# Side-chain substitutions in a nanobody designed against a bacterial VRR-NUC protein

The target is a bacterial VRR-NUC domain-containing protein.

Target sequence: MTQEAFFHDWLVSHLQVRLARDYKEIKANIGEDRKHEFNKHYPDLILANQGMVLAIMEVETEESTTAEQAGRWKELAGLGAKLILMVPNHTRPKVMDLVLQAGLAGKVGVGSYEITIKM

Starting nanobody, numbered sequentially like the target: QVQLQESGGGLVQAGGSLRLSCAASGQTFSINYMGWFRQAPGKEREFVALIRWSDGRPYYADSVQGRFTISRDNAETTVYLQMNSLKPEDTAVYYCAALLESQHFLGEEDFYWGQGTQVTVSS

The predicted pose of the binder on its target:
């Protein structure tokens, strides 16, 4: 497991806990153990209330914010639930550019995260 | 608050051209992206074109690439859509859209919207 893969999976796990305040039913796909399908795909997070999927979320890292990954966003955005991208805060301009180049304006939310270490 | 006013819609024969305009006005605001979406009867609103305000970089939906050109006038805070080689499937209400620099998401609910202008392309 690479450091990026470990960080990604940790963040998915952390978001599952953090988002429990807003979504009563959260399913996470971590590592290679693909437990939770949504329309033939395995988003990082499936966010639901009362049995209805309200959103799916993909967690990106600085390394995964690429034009290749935007092809996956395009597939996920077509599945009938709102797609939310969770990206490093400093990559937001690049991610918005990739989302627009993929024709996803109006279809995707772009949230962000950052980690602060105070010395 | 930003207010958006479209103009330039109308009826045109297939193969023809139209030019849409949209002016932004209101209290203090900073535009991040501005452009156009459209909605045909019974369909969801779809992306057509956006221009990044900082450098004028355009973005187009695949269905209009090569036929439509988005441009801007910085001084008047106005965006234009030159629509050439129009087809009957381009018939829709065209909405001006703006995303401010304070906005974080590219979902439909994050844009400011104009009232819409009808474009009808007859065969």
């Amino acid at each position: 497991m690479t450091q990026e893969a470990f960080f990604h999976d940790w963040l998915v796990s952390h978001l599952q806990v953090r988002l429990a305040r807003d979504y009563k039913e959260i399913k996470a796909n971590i590592g290679e153990d693909r437990k939770h399908e949504f329309n033939k795909h395995y988003p990082d997070l499936i966010l639901a209330n009362q049995g209805m999927v309200l959103a799916i979320m993909e967690v990106e890292t600085e390394e995964s914010t690429t034009a290749e990954q935007a092809g996956r966003w395009k597939e996920l955005a077509g599945l009938g639930a709102k797609l939310i991208l969770m990206v490093p805060n400093h990559t937001r301009p690049k991610v918005m550019d990739l989302v627009l180049q993929a024709g996803l304006a109006g279809k995707v939310g772009v949230g962000s995260y950052e980690i602060t270490i105070k010395m | 608050q930003v207010q958006l006013q479209e103009s330039g819609g109308g009826l045109v024969q297939a193969g023809g051209s139209l030019r849409l305009s949209c002016a932004a006005s209101g209290q203090t605001f900073s535009i991040n992206y501005m452009g156009w979406f459209r909605q045909a009867p019974g369909k969801e609103r779809e992306f057509v074109a956006l221009i990044r305000w900082s450098d004028g970089r355009p973005y187009y939906a695949d269905s209009v690439q090569g036929r439509f050109t988005i441009s801007r006038d910085n001084a008047e805070t106005t965006v234009y859509l030159q629509m050439n080689s129009l087809k009957p499937e381009d018939t829709a209400v065209y909405y001006c859209a703006a995303l401010l620099e304070s906005q974080h998401f590219l979902g439909e609910e994050d844009f400011y919207w104009g009232q819409g202008t009808q474009v009808t392309v007859s065969s």

All structures and binding effects here are model predictions, and experiments might show otherwise.

## Step 1: H104→Y

H104, in the nanobody's CDR3, rests against R92 on a target helix. Exchanging it for tyrosine leaves predicted binding about the same. The new ring also lies against R92, suggesting that either ring can partner this arginine. The starting design remains the current lead.

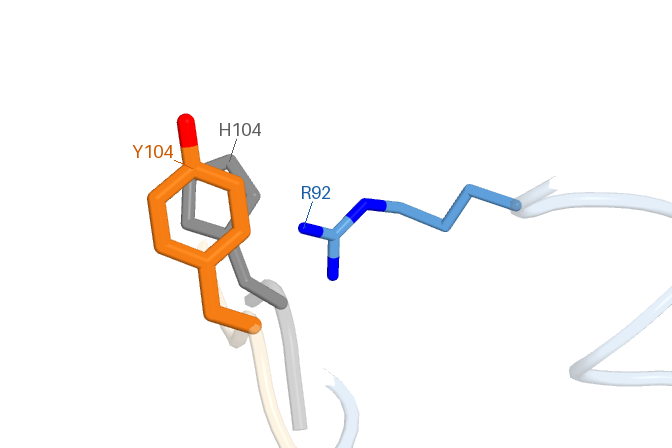
H104→Y beside target R92, with the old side chain gray, the new one orange and the target blue. Only one of the repeated predictions is pictured each time, with dashes for its possible hydrogen bonds; the text goes by what most predictions agree on, which may be fewer bonds.

## Step 2: N32→S

N32 in CDR1 only grazes the target's M96. Serine here is expected neither to help nor to hurt, and is not kept. It makes no lasting contact, so the original touch probably contributes little.

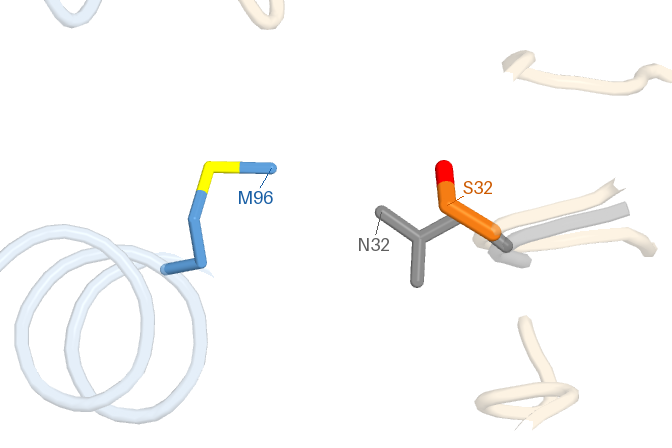
N32→S near target M96.

## Step 3: L50→F and F105→L

L50 in CDR2 brushes target L100 and A105, while F105 in CDR3 covers target G109, V110 and G111. With both substitutions, predicted binding is weaker, and the pair is dropped.

F50 presses against L100 and the nanobody's E108 settles against target G106, but L105 reaches only V110. Crowding at position 50 or lost coverage at 105 could be responsible; this step cannot separate them.

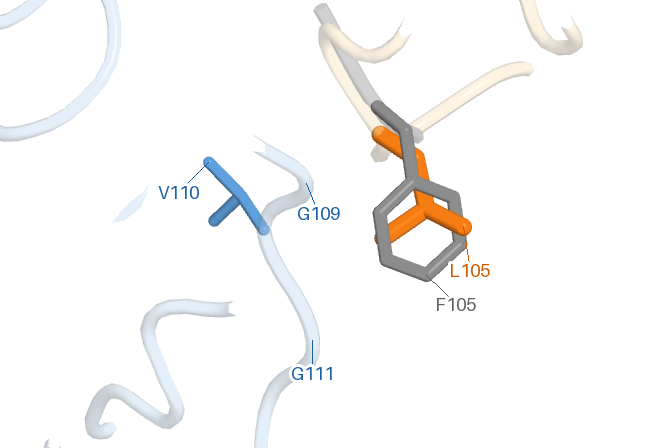
F105→L with target G109, V110 and G111.

## Step 4: Y59→H

Y59 in CDR2 hydrogen-bonds to target D97 and lies across D97, L100 and Q101 on the helix. Histidine is expected to hurt, so tyrosine stays.

H59 preserves the hydrogen bond and the packing with D97 and L100 but loses Q101, while the nanobody's F47 gains contact with L100. The hydrogen bond alone seems insufficient: tyrosine's reach and larger surface probably matter too.

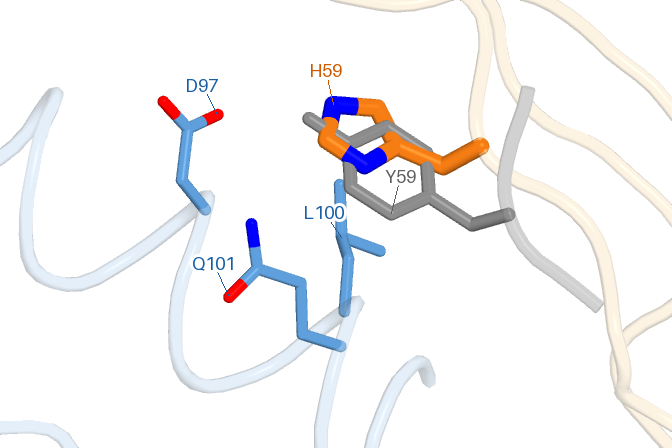
Y59→H with target D97, L100 and Q101.

## Step 5: L106→M

The nanobody's L106, in CDR3, nestles against target M96 and V99, and its backbone hydrogen-bonds to the backbones of target G106 and V108. Methionine makes no appreciable difference to predicted binding and is not adopted.

M106 retains only the M96 contact. Its hydrophobic character may suit the site, but the contacts do not explain why the losses cost so little.

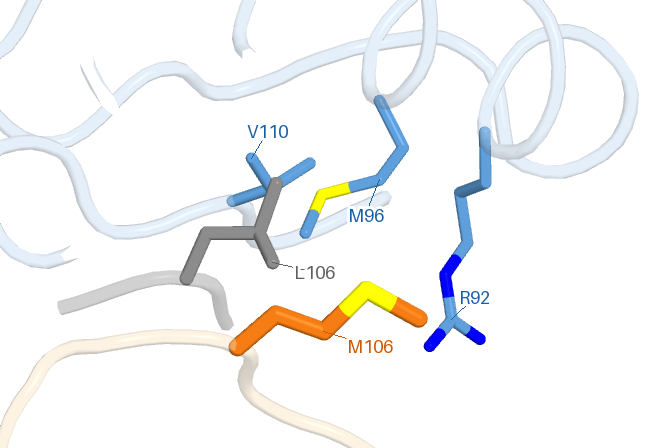
L106→M with target R92, M96 and V110, the old binder superimposed on the new pose.

## Step 6: Y59→T

Threonine now replaces the CDR2 tyrosine that spans target D97, L100 and Q101. Predicted binding is much weaker, and the substitution is rejected.

The model cannot place this variant reliably. Threonine has a hydroxyl, but on a short, branched side chain that probably cannot both reach D97 and cover the helix.

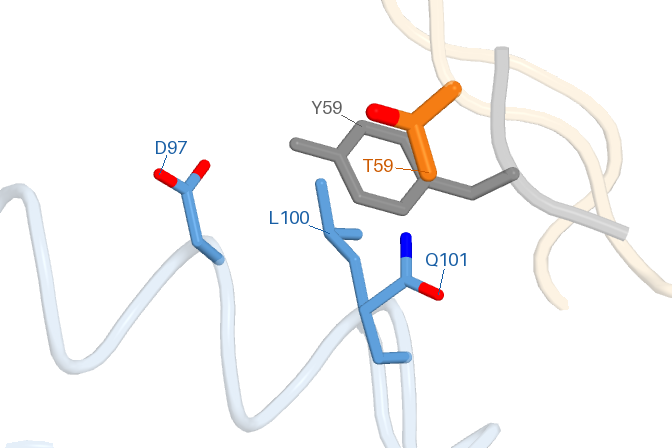
Y59→T with target D97, L100 and Q101.

## Step 7: E101→K

The nanobody's E101, in CDR3, has no persistent contact with the target. Reversing its charge is expected to help, and this variant becomes the current lead.

K101 makes no steady contact either, so the contacts do not account for the gain. Longer-range electrostatics or a change in the loop's preferred shape are possibilities.

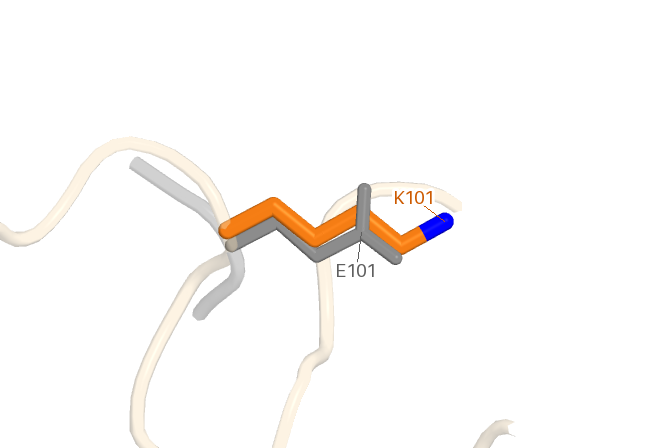
E101→K, with no target residue near enough to draw.

## Step 8: Y33→M and Y59→D

In the current lead, Y33 in CDR1 leans on target L100, and Y59 still engages D97, L100 and Q101. Replacing both tyrosines is expected to hurt greatly, and neither substitution is kept.

No dependable pose emerges. Both rings beside L100 are gone, and D59 would bring a negative charge near target D97. Either could be damaging, so neither substitution can be singled out.

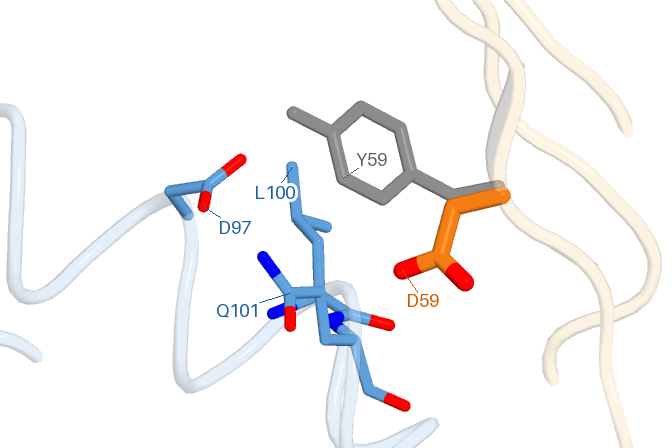
Y59→D superimposed on the earlier design's pose, with target D97, L100 and Q101.

## Step 9: F105→D

The nanobody's F105 lies along the target strand at G109, V110 and G111. With aspartate there, predicted binding is essentially unchanged, and the current lead stands.

D105 loses G111 but still touches G109 and V110, and it adds a hydrogen bond to the V110 backbone. A strand's edge offers polar backbone groups, so this bond plausibly compensates for the missing ring.

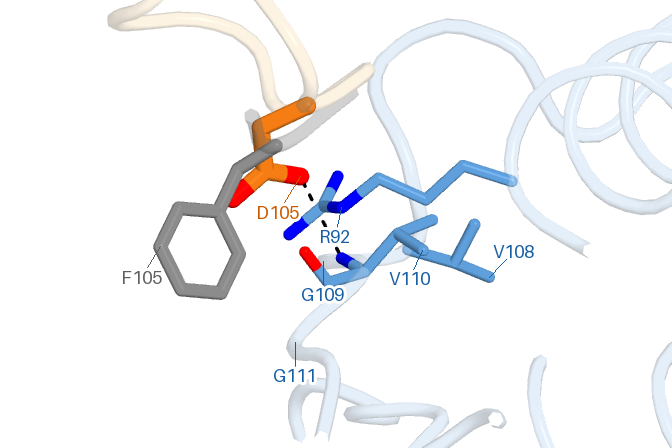
F105→D with target R92 and V108 through G111.

## Step 10: Q103→N and F105→D

Q103 in CDR3 has a backbone hydrogen bond with target R92. It is shortened to asparagine while the strand-covering F105 again becomes aspartate. Predicted binding stays level with the current lead, and the pair is set aside.

D105 repeats its strand contacts, whereas N103 has no stable target contact. Since F105→D alone is also neutral, the bond to R92 appears dispensable.

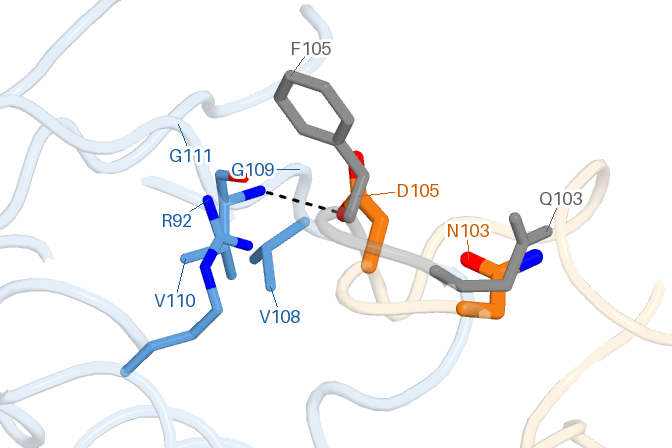
Q103→N and F105→D with target R92 and V108 through G111.

## Step 11: R57→K

R57 in CDR2 forms a salt bridge with target D97. Lysine has little effect on predicted binding, and arginine is retained. K57 forms the same bridge, suggesting that a positive charge on a long side chain is enough.

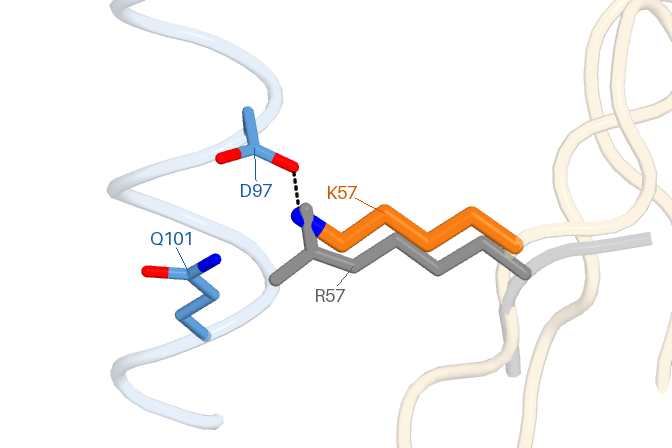
R57→K with target D97 and Q101.

## Step 12: Y33→V and L106→D

The nanobody's Y33 contacts target L100. Its L106 now touches target M96, V99 and L100, with a backbone hydrogen bond to G106. Substituting both makes predicted binding far weaker, so the current lead is unchanged.

The variant has no trustworthy pose. Valine may be too short to reach L100, and aspartate would put a charge against a hydrophobic patch, but their separate effects are unknown.

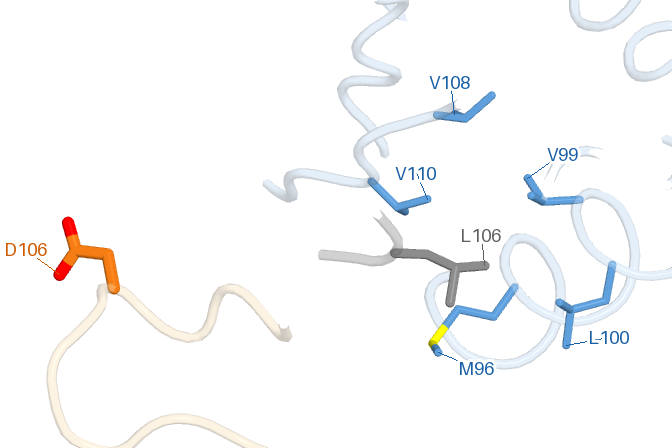
L106→D superimposed on the earlier design's pose, with target M96, V99, L100, V108 and V110.

## Step 13: L50→Y

The nanobody's L50, in light contact with target L100 and A105, becomes tyrosine. This is expected to hurt severely, and leucine stays.

The model finds no convincing placement. A bulky ring may crowd the site, and its hydroxyl may lack a partner. Crowding would also fit step 3, though F50 is not tested alone.

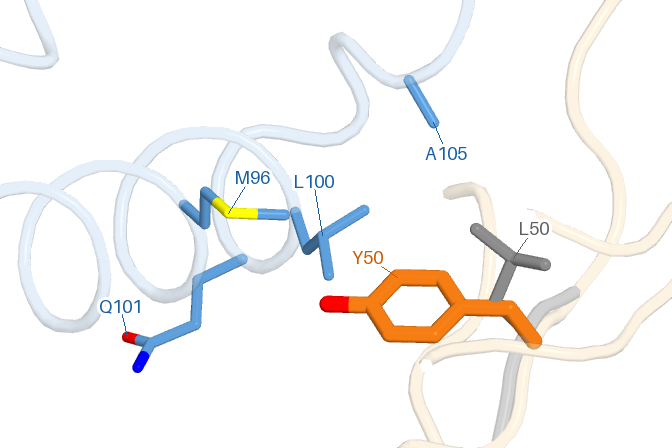
L50→Y superimposed on the earlier design's pose, with target M96, L100, Q101 and A105.

## Step 14: F105→D and E108→L

In CDR3, F105 covers target G109 through G111, and E108 only skims G106 in a target loop. With both replaced, predicted binding is stronger, and the variant becomes the current lead.

D105 again touches G109 and V110 and hydrogen-bonds to the V110 backbone, while L108 fits against target G106. The gain comes despite losses: nanobody F37 leaves target G106, G107 loses its backbone bond to target V108, and E109 loses its salt bridge to target K82.

Because F105→D alone is neutral, E108→L probably supplies the benefit, at least alongside D105. Glycine leaves a flat surface that leucine may cover more favorably than a charged glutamate.

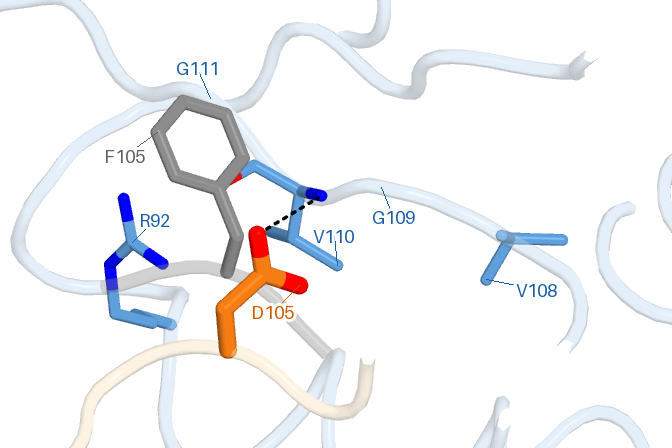
F105→D with target R92 and V108 through G111.

## Step 15: L50→Y and L108→V

Tyrosine again replaces the nanobody's L50 near target L100 and A105, while valine replaces its L108 against target G106. The result is much weaker predicted binding, and both are discarded.

No reliable pose is found. L50→Y alone already has this effect, so little can be learned about valine at 108.

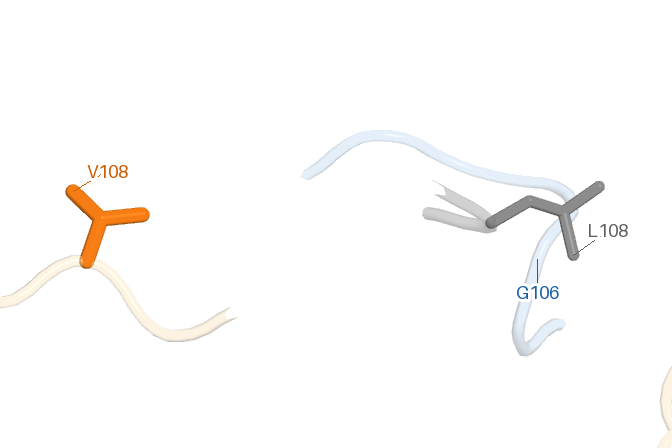
L108→V superimposed on the earlier design's pose, with target G106.

## Step 16: Y33→K

The nanobody's Y33, still against target L100, becomes lysine. This substitution is expected to hurt badly and is rejected.

The model again cannot settle on a pose. A flexible, charged side chain is probably a poor substitute for a ring against leucine. A need for that ring would also fit steps 8 and 12.

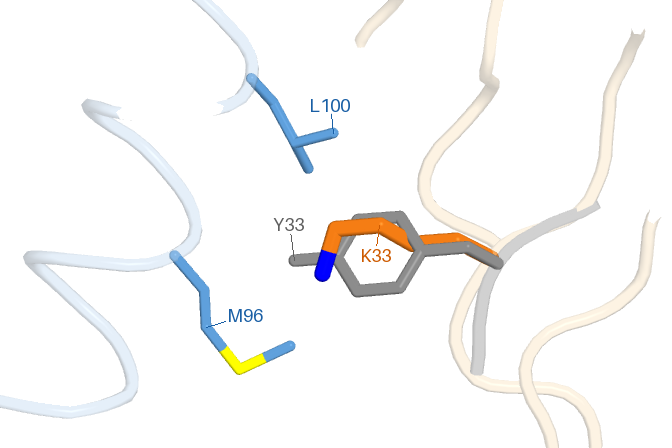
Y33→K superimposed on the earlier design's pose, with target M96 and L100.

## The resulting design

The best design comes from step 14 and carries E101→K, F105→D and E108→L. Its predicted binding is far stronger than the starting nanobody's, with moderate confidence in the modelled interface.

Final sequence: QVQLQESGGGLVQAGGSLRLSCAASGQTFSINYMGWFRQAPGKEREFVALIRWSDGRPYYADSVQGRFTISRDNAETTVYLQMNSLKPEDTAVYYCAALLKSQHDLGLEDFYWGQGTQVTVSS

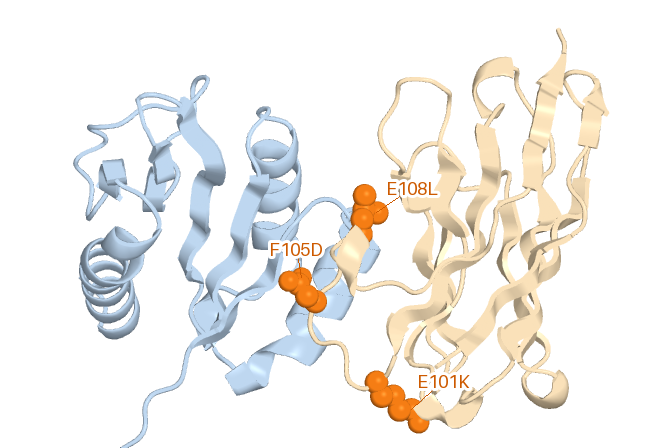
The final complex, with the target pale blue, the nanobody pale orange and the substituted side chains as orange spheres.

## What the target wants from a binder

The predictions favor covering the target's helix around L100 with the nanobody's Y33 and Y59, and pairing target D97 with positive side chains at 52 and 57. Lysine also serves at 57. Target M96, V99 and L100 appear to suit a hydrophobic residue at nanobody position 106, either leucine or methionine.

Beside the helix, the modelled preference is for leucine at nanobody position 108, against target G106. Position 105 can meet the target strand with an aromatic ring or a hydrogen-bonding aspartate, and 104 can face R92 with histidine or tyrosine. Lysine is favored over glutamate at 101, for reasons that remain unclear. Framework residues F37 and F47 contact the target loop around A105, and D62 pairs with target K74, but none is varied here.

The predictions argue against shortening Y59, putting lysine at 33 or placing tyrosine at 50. Other replacements of Y33, phenylalanine at 50 and aspartate at 106 also look risky, although that evidence comes only from paired substitutions.